# Mutating an antibody Fv against a Halieaceae acyl-CoA thioesterase

How does an antibody grip a patch where aromatic rings, charged groups and bare loop backbone lie side by side? This site on an acyl-CoA thioesterase from Halieaceae poses that problem: covering its nonpolar surface also takes water away from polar groups, which then need new partners. All structures and binding effects here are a model's plausible estimates, not measurements.

Target: MNKFAVTITPRFYETDALGHINNAVIAAWFEVARVRFLESLGESEPSSAKDWILASFQIDFVAETFYGQDVVAKITGAEVGNSSLTVLCEMLQGDSVTVKGRAVLVHMDTSEKKPARIPDWLREKVAAYSS

Starting Fv: VH: QVQLVQSGAEVKKPGASVKVSCKASGYTFTWSSLNWMRQAPGQGLEWMGWISIAMGLATYADKFQGRVTFTLDTSISTAYMELSRLRSDDTAVYYCARLAPEGILKRIFIDIWGQGTLVTVSS VL: DVVMTQSPLSLPVTLGQPASISCRSSQSLVDIHGDNVLHWYLQKPGQSPQLLIYLASDRYSGVPDRFSGSGSGTDFTLKISRVEAEDVGVYYCMQILDLPLTFGQGTKLEIK

Predicted complex (target, then binder):
């Protein structure tokens, strides 16, 4: 089964002065990956989830990510609750996992400013992805 | 005060090598990297490469690959640039410049430049 | 390689008058955070370059507020609202987003 992935070519400005990728940049790459993942699930749906709030995220730097080599950000899992979506990500350079990430997003009704139930079409897409 | 002080001007013959030093003071040398640039007389600035001081790893611009070497002596907070097989068109002022992370977001800047070292290559 | 193109290359200006320098990049200089990774340097006669503007529009510490930067993507401008005698020198735009690091050709500002 092919998992959703984004290939990222690091930019020089994205380094720290030591030759590693800046930790804040890695967090931004995770956001790009999870946003593109959601788009891939609902790109054909005009009412797809546009109203999301990041409730929490965790990033574990399990090895150093270096400048000069592409990074693959792979969505390794996804799970829905009533109004929440949990997204798991790994980032790899070659065969080595360097970052593990977990994000919890809450689906919002922005006119009511309240959490809203995840629509059935998205529940089905996430269930198919996780199986 | 933060500064980079380079070695003095040199006159070399074609085919020789030159080694320019760049001594840092007023900051933690290993929490930065150095870039090397040069400027031929009356010309613009040209990037030669950079070295991560912490990792001791250098990246060279393609034009200089095989002729330039960046080295370090961290015990005296000094970096070196050696350029070999000199030609007359290597006549230039050579600069070292600091790449350092600043602030809580650790954005990087090339902020402090050495005073420059004139290298003249003539027969 | 990202090519940086400045115009004009020579800029004679009357004291007290405004000056404007253009820099165009061959590729977008926008990073993942939406920042424009374009810096401006001044090299005064006989001196090494000094940083004026970073990230297209932010003044470096100690730089007078008559200097301002603007632009995004591939088109950038440095403006001096009122040129003073100490502003004489060569102005360079530089990108540090991707290797190799590249400079514009330089704009020589002179008092006419």

Binder residues carry H: for the heavy chain or L: for the light chain, and target residues have no prefix. Numbering is sequential along each chain. Each round is compared with the baseline, the best design so far.

1. Imagine a binder that differs from the start only by L:D98S, in CDR-L3. How does its affinity compare? Prediction: lower. The aspartate forms a salt bridge with R11, which neutral serine cannot do. Losing that charge pair is the likely cost, though the serine's placement is uncertain. The start remains the baseline.

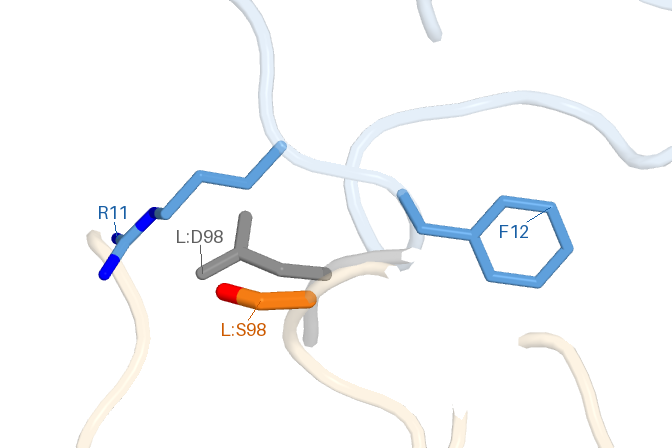
L:D98S beside target R11 and F12, with the old side chain gray, the new one orange and the target's residues blue. These views use one predicted model apiece and draw its polar contacts as dashes; only those that persist from model to model count as bonds in the text.

2. Is H:M55R, in CDR-H2, preferred over the baseline? Prediction: yes, it binds better. Methionine rests against G19 and F66. Arginine keeps those contacts and adds a hydrogen bond to the Y67 backbone, so its long stem seems to replace the methionine while its tip satisfies a polar group. H:M55R joins the baseline.

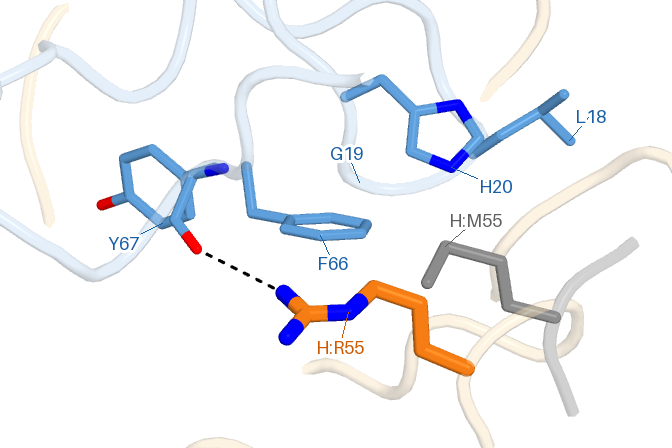
H:M55R with target G19, F66 and Y67.

3. Is the H:I108S version, altered in CDR-H3, a better binder than the baseline? Prediction: no, it is far poorer. Isoleucine nestles among F12, Y13, D16 and A17, whereas serine only grazes this stretch. H:W50 also loses contact with Y67, and H:R55 with G19. A small polar side chain probably leaves a hollow here, and isoleucine stays.

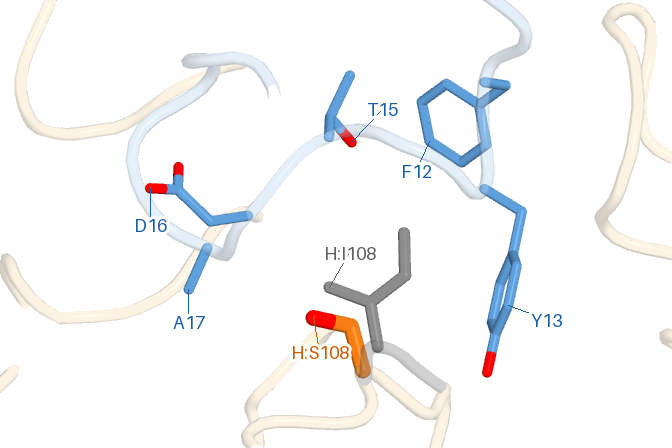
H:I108S among target F12, Y13, T15, D16 and A17.

4. Does L:L101F, in CDR-L3, raise, lower or preserve binding? Prediction: it lowers it sharply. Both side chains touch F12. With phenylalanine, L:I32 gains packing against E14 and L:D98 against R11, but H:W50, H:A54 and H:R55 lose theirs against Y67, L18 and G19, respectively. The larger ring may tilt the target away from CDR-H2. Leucine is retained.

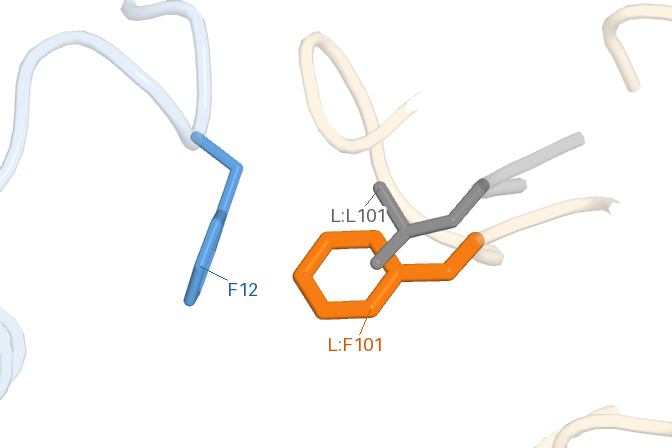
L:L101F next to target F12.

5. Which word fits binding after H:S33M, in CDR-H1: stronger or weaker? Prediction: weaker, by a wide margin. The serine hydroxyl hydrogen-bonds to the A17 backbone. Methionine lacks that hydroxyl and may be too long for the space, although it cannot be placed reliably. The baseline keeps serine.

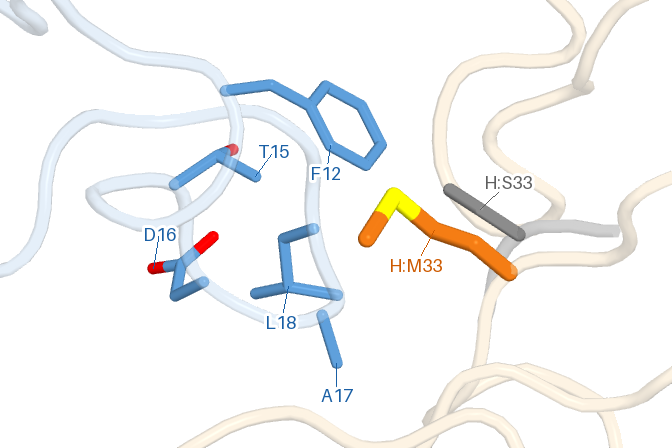
H:S33M near target D16, A17 and L18.

6. Does L:D98S hurt binding now that the baseline carries H:R55? Prediction: yes, severely. Again the salt bridge to R11 is lost and the serine's position is unresolved. A loss in both backgrounds supports the inference that R11 needs an acidic partner. Aspartate stays.

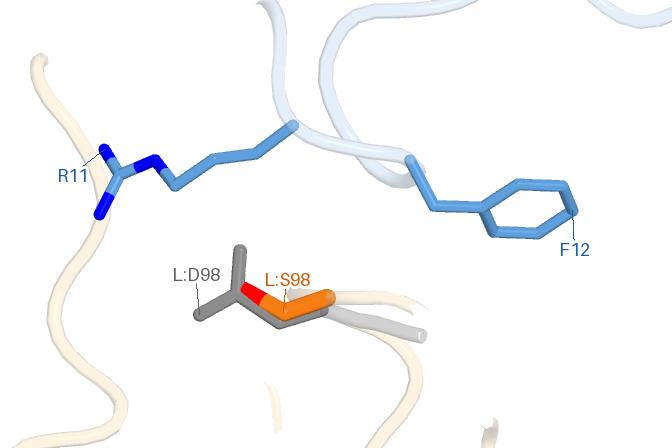
L:D98S with target R11 and F12.

7. Picture the baseline with only L:H33L added, in CDR-L1. How does its affinity compare? Prediction: much higher. Histidine and leucine both lie against A24 and V25, but this nonpolar helix surface plausibly suits leucine better than a polar ring. Elsewhere, H:R107 gains a hydrogen bond to the Y13 backbone, H:I108 reaches T15 and L:I32 reaches V25. The mutation is carried forward.

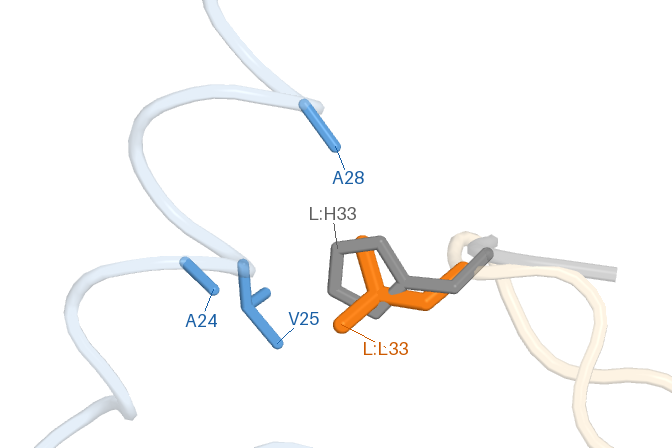
L:H33L beside target A24, V25 and A28.

8. Would H:I108Y be preferred for engaging the target? Prediction: no, the baseline binds far better. Tyrosine keeps most of isoleucine's contacts and makes a backbone hydrogen bond to Y13, but gives up F12. Also lost are H:R55's packing against G19 and the hydrogen bonds from H:L105 to N22 and H:R107 to Y13. Together with round 3, this suggests a space fitted to a medium-sized nonpolar side chain. Isoleucine remains.

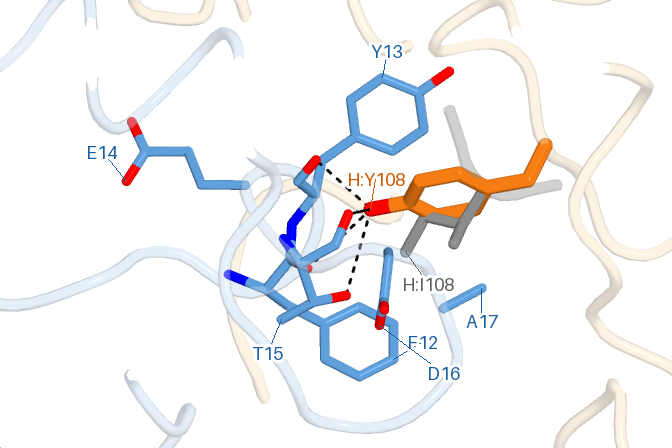
H:I108Y with the target stretch from F12 to A17.

9. Is the H:R55A version a better binder than the baseline? Prediction: no, it is poorer. Alanine only brushes L18, apparently too short to cover G19 and F66 and unable to replace the bond to the Y67 backbone. The H:R107 bond to Y13 disappears too. Arginine is kept.

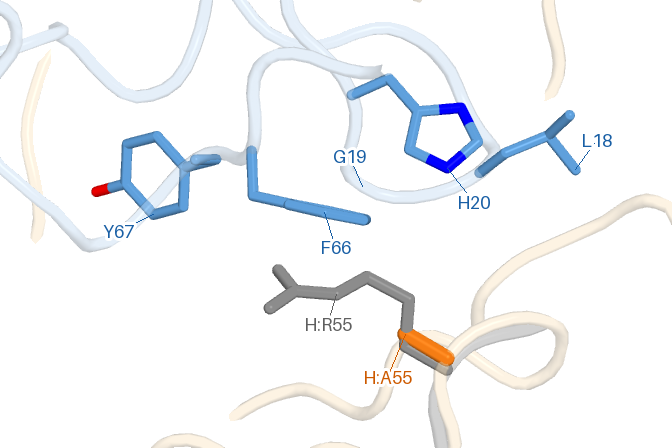
H:R55A with target L18, G19, F66 and Y67.

10. Does L:L97T, in CDR-L3, raise, lower or preserve binding? Prediction: it lowers it greatly. Backbone-to-backbone hydrogen bonds with F12 and Y13 survive, but leucine's packing against R11 is gone, and H:I108 loses F12. The side chain seems to matter even where the backbone does the bonding, perhaps by covering the hydrocarbon stem of R11. Leucine stays.

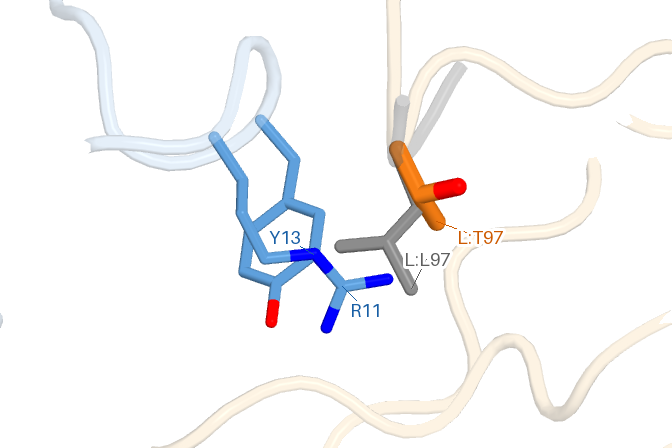
L:L97T beside target R11 and Y13.

11. Stronger or weaker: which describes binding with H:W31K, in CDR-H1? Prediction: stronger. Both residues make only glancing contact with A17 and L18, and elsewhere L:I32 loses its contact with W29. The contacts do not explain this gain. H:W31K enters the baseline.

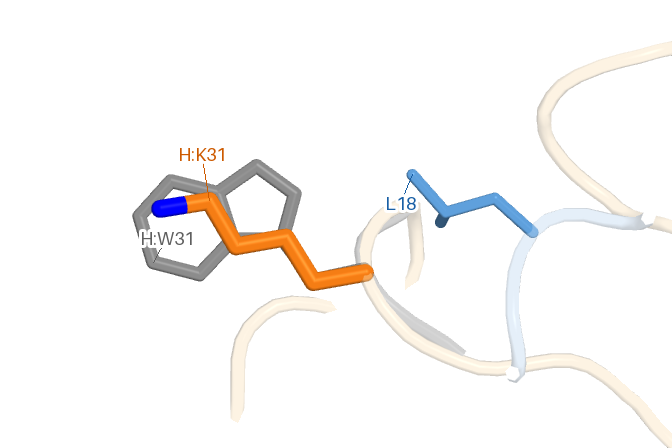
H:W31K near target L18.

12. Does H:R55W hurt binding? Prediction: yes, badly. In this baseline, arginine hydrogen-bonds to the backbone of G19 and Y67. Tryptophan still touches F66, but bonds instead to the L18 backbone and to H20, against which it also packs. H:P101 gains contact with A17 while H:A54 loses L18. A rigid ring seems a poor substitute for arginine's flexible reach to Y67, which methionine and alanine also fail to bond. Arginine remains.

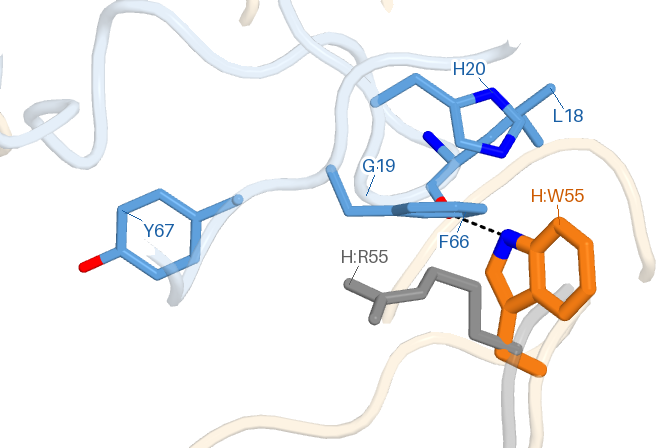
H:R55W among target L18, G19, H20, F66 and Y67.

13. Suppose the only change is L:V37M, in CDR-L1. How does affinity compare with the baseline? Prediction: much lower. Either residue touches Y13, but with methionine, H:R107 and L:L55 lose their hold on that tyrosine. New backbone hydrogen bonds from L:I32 to Y13 and H:K106 to N22 do not compensate, nor does H:L99 meeting A17. The longer side chain probably crowds the pocket around Y13, and valine is retained.

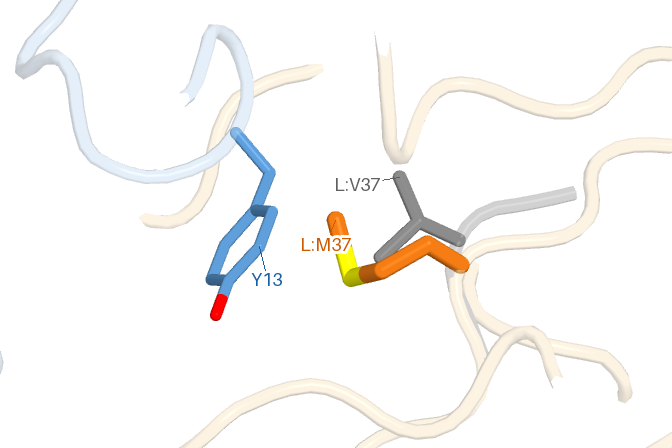
L:V37M next to target Y13.

14. Is H:W50F, in CDR-H2, preferred over the baseline? Prediction: no, the baseline binds far better. Tryptophan spans F12 and Y67, whereas phenylalanine reaches only F12. The hydrogen bonds from H:R55 to Y67 and H:R107 to Y13 also vanish, although L:I32 regains W29. The broader ring appears necessary to bridge the target's aromatics. Tryptophan stays.

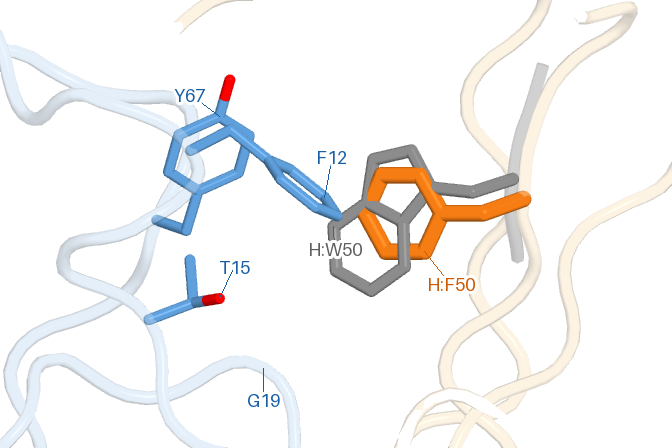
H:W50F with target F12, T15, G19 and Y67.

15. Is the L:D35W version, altered in CDR-L1, a better binder than the baseline? Prediction: no, it is far poorer. Aspartate only skims Y13, and tryptophan finds no consistent contact with the target. H:R107 loses its bond to the Y13 backbone, which hints at an indirect disturbance, but direct contacts hardly explain so large a loss. Aspartate is kept.

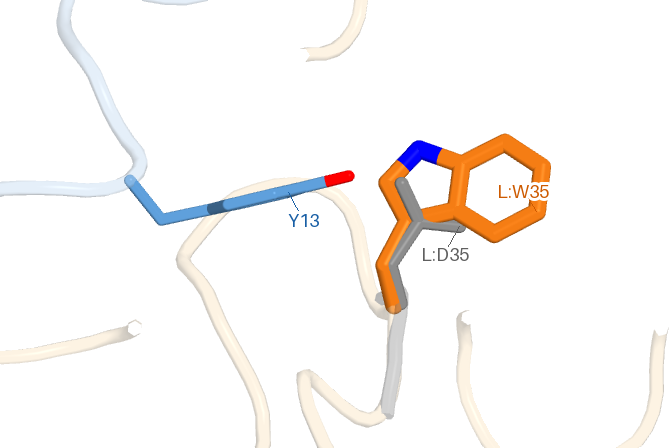
L:D35W near target Y13.

The best design overall is the one from round 11, carrying H:W31K/H:M55R/L:H33L. It is predicted to bind far better than the start, and its interface is modelled with confidence.

Final Fv: VH: QVQLVQSGAEVKKPGASVKVSCKASGYTFTKSSLNWMRQAPGQGLEWMGWISIARGLATYADKFQGRVTFTLDTSISTAYMELSRLRSDDTAVYYCARLAPEGILKRIFIDIWGQGTLVTVSS VL: DVVMTQSPLSLPVTLGQPASISCRSSQSLVDILGDNVLHWYLQKPGQSPQLLIYLASDRYSGVPDRFSGSGSGTDFTLKISRVEAEDVGVYYCMQILDLPLTFGQGTKLEIK

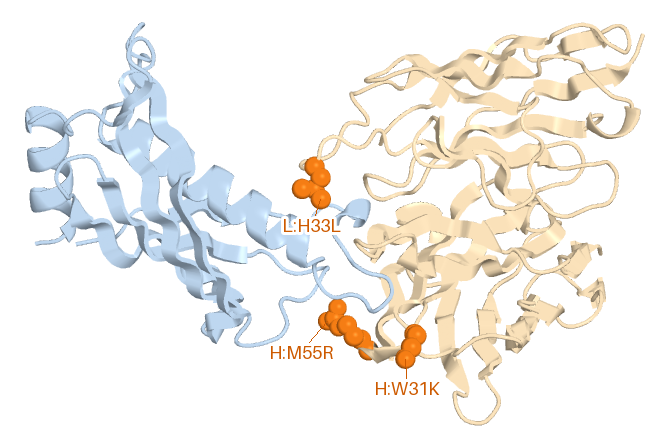
The whole final complex, with the target pale blue, the binder pale orange and the side chains that differ from the start as orange spheres.

What does this target want from a binder? The predictions favor a closely fitted, largely nonpolar enclosure for F12 and Y13. H:I108 touches both, L:L101 meets F12, L:V37 meets Y13, and the broad ring of H:W50 links F12 to Y67. Alongside, L:L97 pairs with the target backbone and covers R11, while L:D98 supplies the opposite charge.

Around that core, they favor a small hydroxyl at H:33 for the A17 backbone, a long hydrogen-bond donor at H:55 for the G19 and Y67 backbone, and an aliphatic residue at L:33 against the helix. Lysine at H:31 and aspartate at L:35 are each preferred to tryptophan, for less clear reasons. The changes to avoid, by these predictions, are removing the acid at L:98, trimming H:50, H:55, H:108 or L:97, and adding bulk at H:33, H:55, H:108, L:37 or L:101, even when a larger residue brings new contacts.